The binder covers an exposed β-strand of a thermonuclease family protein from an unclassified Sphingomonas, together with neighbouring loops and the end of a helix. This surface offers backbone groups for hydrogen bonding and a mix of nonpolar and charged side chains. All structures and binding outcomes here are model predictions, and experiments might show otherwise.

Target sequence: MSIDIRLFGADAFEKRQMCRTTSGCWPCGKAAQDYASKLLKAKPATIRLTGKQSYGRPIGTVDVGGQDLGEMMIAAGLAVPATSYLKGDPARAQRYVAAYETAQRRQLGAHAGYFVDPAKWRHGERLSCERRSSRE

Starting minibinder, 92 residues: DDYNVLKIIFDGEIKTKEELEKRLKVALEILFNSKDYREMVIHFKSGTTVKVRLLPTGKLSIAGFTISREDLENVDSEPLREAVEAVFDLIQ

In silico complex, binder last:
């Protein structure tokens, strides 16, 4: 069972969000959720809760096995830095940006193709291969 | 032996029982909804730690009180209020 926490400074692909490669759309949101869930099941976790919420979700950082989960997800191409929220934590901002740049250069996860920024996706922006339909 | 303990750190000082209740509800729900953890240790800025256990009954044990999922959902839960008061005294 997953824990619904909004990661501080890291913006993971949304549960239903798709990313695009040359092979078509793939469920990068599910992959992000599965990646985090596997780590939380396999390693000791520390959750630091800020006491604040974003759209009804508690905000925090997660350490798994001594590593920053947000940084790991960015390094895997499963999240993007939300550096506007990290102005008060420049060391974390540097790590997240470096992880992003490395994932981008190595074309890991979503960086193997195209994706909509998770923030824009939450506001309705979609890839052409990604359809919202009332039909099944 | 194989069970995991979830470590929770509450950032910032908690100055009121109302703030403590709000933050405890979040942490307790995390434990209730987890299938991989049966225990949690909450660390407060004061240096105090509070242990929470998921009991075989499916309820939580905190500060000598038993908390059900319904107690977290109710606005005026007396077991939750009592647990909050006890924890608040511990973190003074």

The binder's first strand pairs with the target's strand: Lys7, Ile9 and the adjoining loop residue Asp11 make backbone hydrogen bonds along target Ala45, Ile47 and Leu49. Leu6, Ile8 and Phe10 pack against that same stretch, and Asp11 forms a salt bridge with target Arg48. From the first helix, Arg23 hydrogen-bonds to the backbone of target Leu49, Val26 meets target Pro58, and Ile30 meets target Ile3.

Each trial is compared with the parent, the best design so far. Residues belong to the binder unless marked as the target's.

## Trial 1: positions 5, 26 and 34

Carrying isoleucine in place of both Val5 and Val26, and arginine in place of Ser34, the binder is predicted to attach less firmly. The larger isoleucines reach nothing new. Arg34 gains target Ile3, but Ile8 loses target Leu49, so poorer packing along the strand may outweigh gains at the edge.

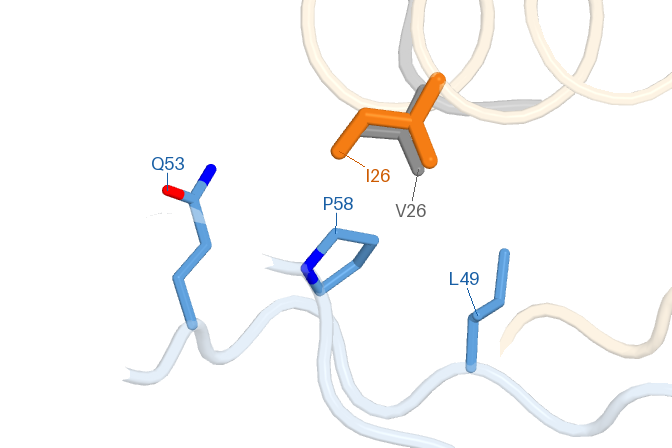
Isoleucine (orange) in place of Val26 (gray), with target Leu49, Gln53 and Pro58 in blue. Here and below, any dashes link polar atoms that lie close in one sampled model; the description keeps to bonds found in a majority of the models.

## Trial 2: positions 26 and 29

Isoleucine in place of Val26, with glycine in place of Glu29, pushes predicted binding downward. Ile26 adds target Gly51 and Gln53, Ile30 shifts from target Ile3 to Pro58, and position 29 stays off the interface. These contacts do not explain the decline.

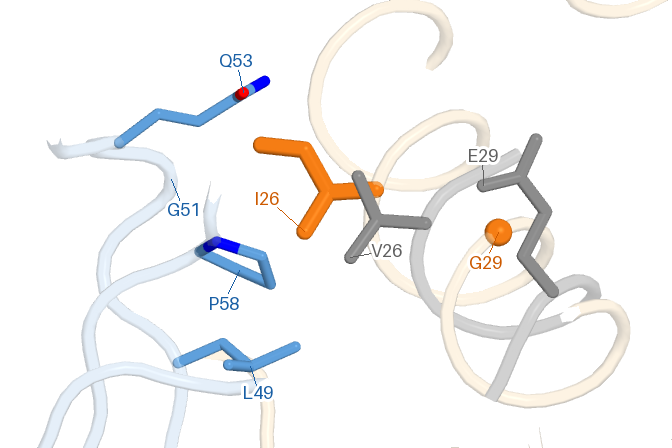
Isoleucine in place of Val26 and glycine in place of Glu29, with target Gly51, Gln53 and Pro58.

## Trial 3: positions 4 and 8

The binder with arginine in place of Asn4 and methionine in place of Ile8 is a far weaker predicted hit than the parent. Arg4 gains a hydrogen bond to the backbone of target Lys41, and Met8 keeps target Ile47 and Leu49. Flexible methionine may cost more to hold still, but the contacts leave so large a loss unexplained.

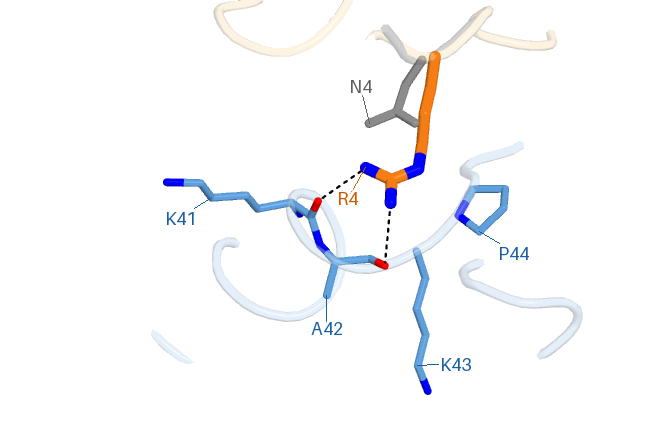
Arginine in place of Asn4, with target Lys41 through Pro44.

## Trial 4: positions 11, 23 and 35

Given asparagine in place of Asp11, threonine in place of Arg23 and glutamate in place of Lys35, predicted binding drops. Position 11 loses its salt bridge and backbone bond, and Thr23 is apparently too short to reach target Leu49. This end of the interface seems to loosen, while Glu35 only grazes target Ser2.

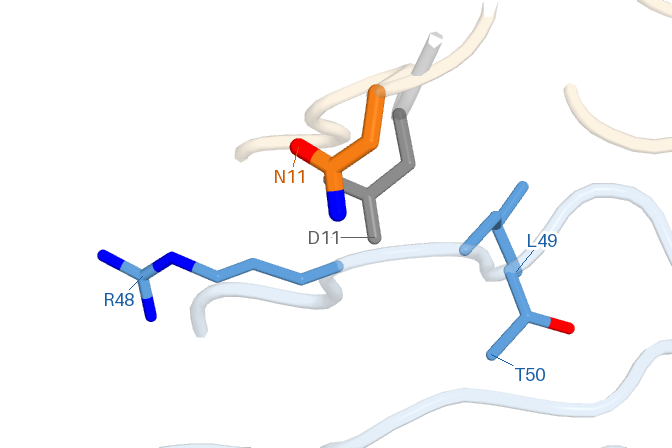
Asparagine in place of Asp11, with target Arg48, Leu49 and Thr50.

## Trial 5: positions 8, 11 and 35

With leucine in place of Ile8, isoleucine in place of Asp11 and glutamate in place of Lys35, predicted binding is enhanced. Ile11 gives up the salt bridge but keeps the backbone bond and lies against target Arg48, Leu49 and Thr50. Arg23 adds a bond to the backbone of target Thr50. Leu8 keeps target Leu49 but loses Ile47, and Glu35 brushes target Ser2.

An exposed salt bridge competes with water, so nonpolar packing may serve better here, although no single mutation can take the credit. This design becomes the parent.

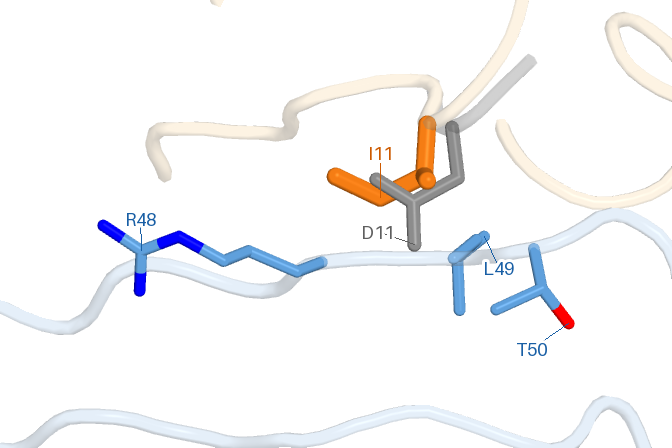
Isoleucine in place of Asp11, with target Arg48, Leu49 and Thr50.

## Trial 6: positions 3, 23 and 30

Carrying proline in place of Tyr3, glycine in place of Arg23 and serine in place of Ile30, the binder is expected to attach far less firmly. No reliable complex emerges. In the parent, Tyr3 rests on target Ala42 through Pro44, Arg23 bonds to the target backbone, and Ile30 meets target Ile5, so several supports probably go at once.

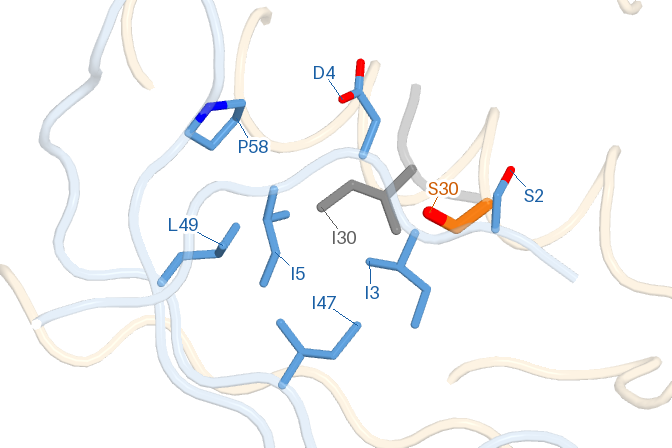
Serine in place of Ile30, with target Ile3, Ile5, Leu49 and Pro58.

## Trial 7: positions 8, 11 and 23

Together, valine in place of Leu8, glutamate in place of Ile11 and alanine in place of Arg23 push computed binding down. Val8 touches target Ile47 and Leu49, but Ala23 loses arginine's hydrogen bonds. Glu11 keeps its backbone bond, sheds packing against target Leu49 and Thr50, and forms no salt bridge with target Arg48.

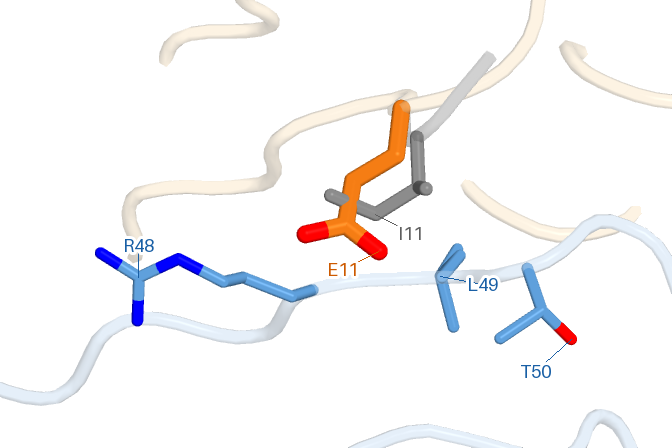
Glutamate in place of Ile11, with target Arg48, Leu49 and Thr50.

## Trial 8: positions 23, 30 and 35

The binder with alanine in place of both Arg23 and Glu35, and tyrosine in place of Ile30, is modelled as a much weaker hit. Its placement is uncertain. Alanine cannot supply arginine's hydrogen bonds, and tyrosine may be too bulky for the spot beside target Ile5.

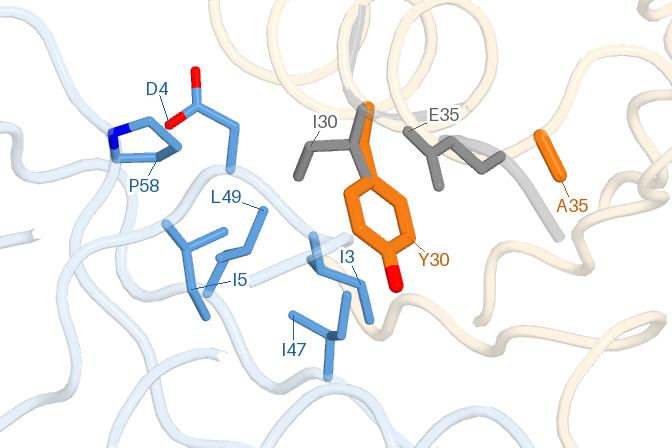
Tyrosine in place of Ile30 and alanine in place of Glu35, laid onto the parent's pose, with target Ile3, Ile5 and Leu49.

## Trial 9: positions 7, 8 and 11

Given glutamate in place of both Lys7 and Ile11, and valine in place of Leu8, modelled binding falls. Positions 7 and 8 keep their contacts. Glu11 again packs only against target Arg48, and Arg23 loses its bond to target Thr50, suggesting that the cost lies at this end of the strand.

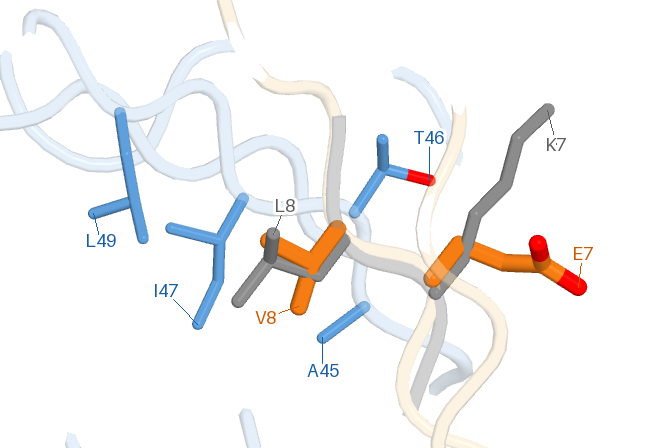
Glutamate in place of Lys7 and valine in place of Leu8, with target Ala45, Thr46, Ile47 and Leu49.

## Trial 10: positions 7 and 30

With arginine in place of both Lys7 and Ile30, predicted binding is sharply reduced. The binder finds no dependable position. Lys7 hydrogen-bonds through its backbone, as arginine also could, so the likelier problem is a charge where Ile30 met nonpolar target Ile5.

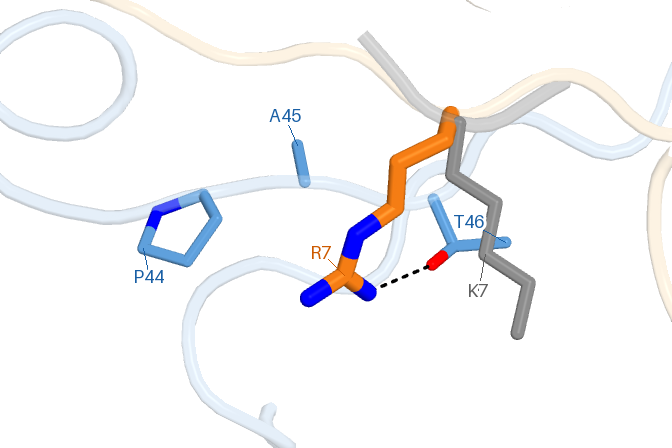
Arginine in place of Lys7, with target Pro44, Ala45 and Thr46.

## Trial 11: positions 23 and 90

Carrying alanine in place of Arg23 and glutamate in place of Leu90, the binder is predicted to hold less firmly. Position 23 loses its bonds to target Leu49 and Thr50, and Ile11 slips off the latter. Position 90 makes no lasting target contact either way, which points to the missing arginine, though Glu90 could affect the fold.

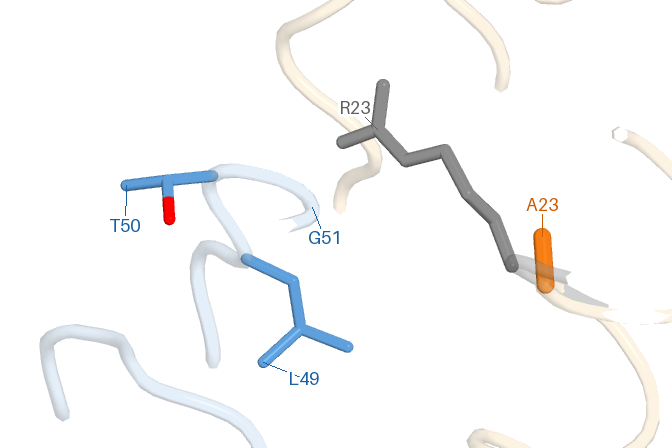
Alanine in place of Arg23, with target Leu49, Thr50 and Gly51.

## Trial 12: positions 3 and 29

Serine in place of Tyr3, with glycine in place of Glu29, pushes predicted binding upward. Neither new residue steadily touches the target, and tyrosine's packing disappears, as do contacts with target Thr46 and Thr50. Ile30, however, gains target Leu49 and Pro58, so the helix may settle better against this nonpolar patch. Gly29 also appeared in the weaker design of trial 2, so its own contribution is unclear. Both mutations enter the new parent.

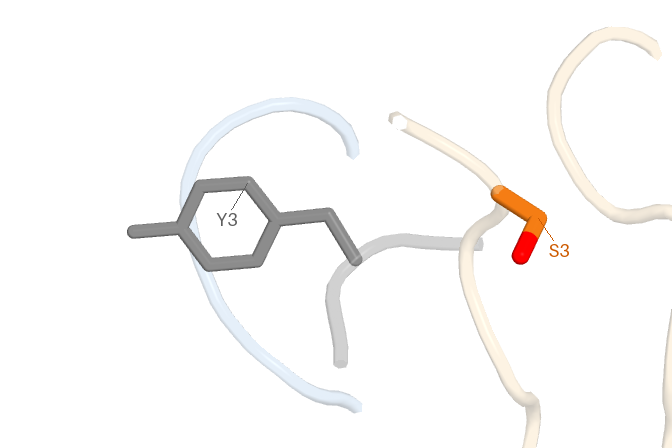
Serine in place of Tyr3, with the earlier binder laid onto the new pose.

## Trial 13: positions 36 and 57

The binder with asparagine in place of Asp36 and serine in place of Thr57 is predicted to be comparable to the parent. Asn36 still rests against target Lys41, suggesting that the charge is dispensable, and position 57 stays off the interface. Contacts with target Thr46 and Thr50 return while Ile30 loses its new ones, perhaps an even trade. The parent is kept.

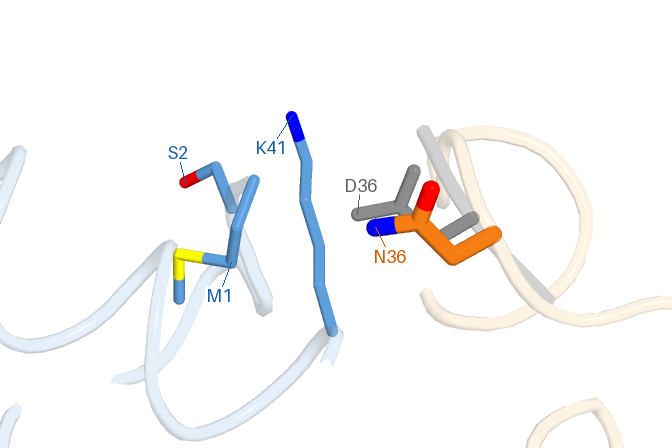
Asparagine in place of Asp36, with target Met1, Ser2 and Lys41.

## Trial 14: positions 11, 36 and 41

Given leucine in place of Ile11, asparagine in place of Asp36 and isoleucine in place of Val41, computed binding drops. Leu11 keeps isoleucine's contacts and adds target Thr50, Asn36 keeps target Lys41, and the binder's Ile41 makes no steady contact. Ile30 loses target Pro58, which may matter, but the cause is unclear.

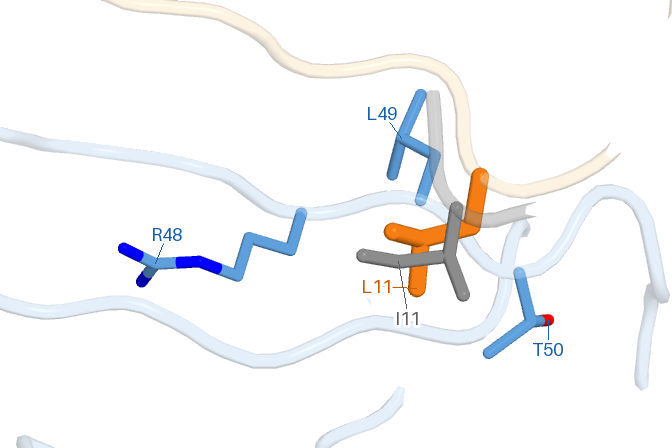
Leucine in place of Ile11, with target Arg48, Leu49 and Thr50.

## Trial 15: positions 8, 23 and 37

With glycine in place of Leu8, tyrosine in place of Arg23 and methionine in place of Tyr37, expected binding is greatly reduced. The complex cannot be modelled with confidence. Glycine has no side chain to cover target Ile47 and Leu49, and the other mutations probably remove hydrogen bonds to the target backbone at Leu49 and Leu40.

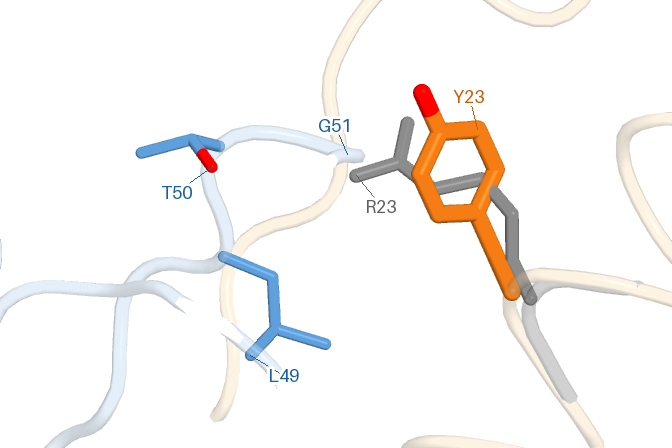
Tyrosine in place of Arg23, with target Leu49, Thr50 and Gly51.

## Trial 16: positions 5 and 34

Carrying isoleucine in place of Val5 and arginine in place of Ser34, the binder is predicted to attach much less firmly. Position 5 loses its faint touch on target Ala45, and Arg34 only skims target Met1, Ser2 and Leu40. The damage may be indirect: Leu6 leaves target Ile3, and Ile30 leaves target Leu49 and Pro58.

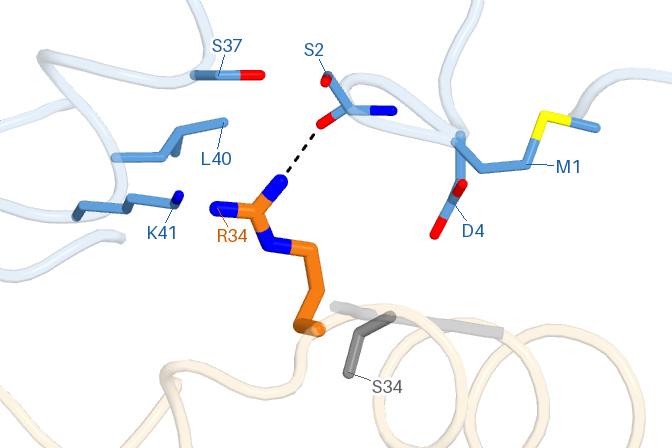
Arginine in place of Ser34, with target Met1, Ser2 and Leu40.

## Trial 17: positions 8, 10 and 35

Histidine in place of Leu8, tryptophan in place of Phe10 and leucine in place of Glu35 push modelled binding steeply downward. No trustworthy binding arrangement appears. Leu8 and Phe10 both cover target Leu49 in the parent, where polar histidine and bulkier tryptophan may fit poorly.

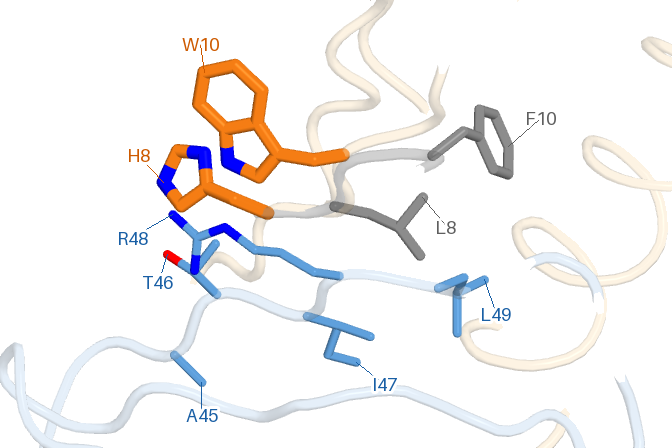
Histidine in place of Leu8 and tryptophan in place of Phe10, laid onto the parent's pose, with target Ala45 through Leu49.

## Trial 18: positions 8 and 23

The binder with valine in place of Leu8 and asparagine in place of Arg23 is a weaker predicted hit. Val8 keeps target Leu49 but loses Ile47, while Asn23 forfeits the hydrogen bond and merely brushes target Gly51. Shorter reach plausibly explains both changes.

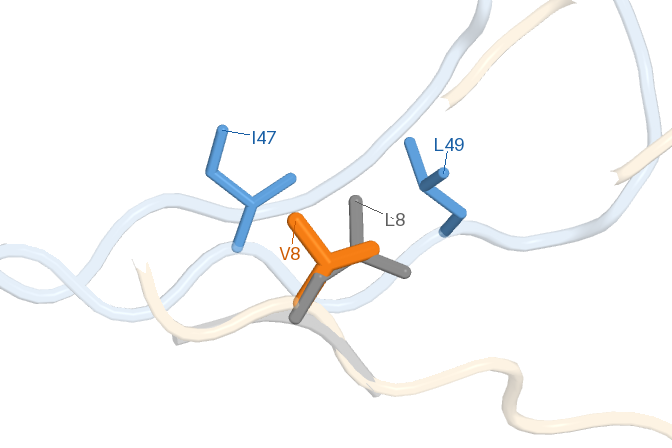
Valine in place of Leu8, with target Ile47 and Leu49.

## What the target wants

The best design overall comes from trial 12. It differs from the start by Ser3, Leu8, Ile11, Gly29 and Glu35, and is predicted to bind better, with a confidently modelled interface.

Final sequence: DDSNVLKLIFIGEIKTKEELEKRLKVALGILFNSEDYREMVIHFKSGTTVKVRLLPTGKLSIAGFTISREDLENVDSEPLREAVEAVFDLIQ

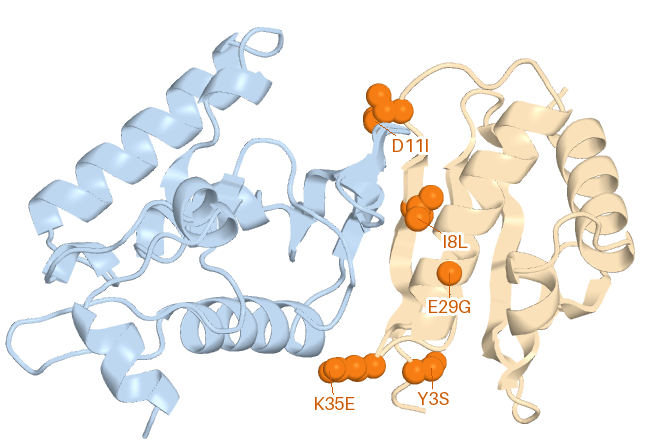
The final complex, with the target pale blue, the binder pale orange and side chains that differ from the start as orange spheres.

The predictions favor backbone pairing from binder positions 7, 9 and 11 to target Ala45, Ile47 and Leu49, covered by nonpolar Leu6, Leu8 and Phe10. They favor isoleucine at 11, a long arginine at 23 to reach the target backbone, and aliphatic Ile30 against target Ile5, Leu49 and Pro58. Val26, Asp36 and Tyr37 complete the rim.

They disfavor designs that replace Arg23, put glutamate at 11, place a small or polar residue at 8, or bring a polar, charged or aromatic side chain to 30. Ile5 paired with Arg34 in the binder also fares poorly. Because every mutation came in combination with others, these preferences are inferred from patterns across the trials.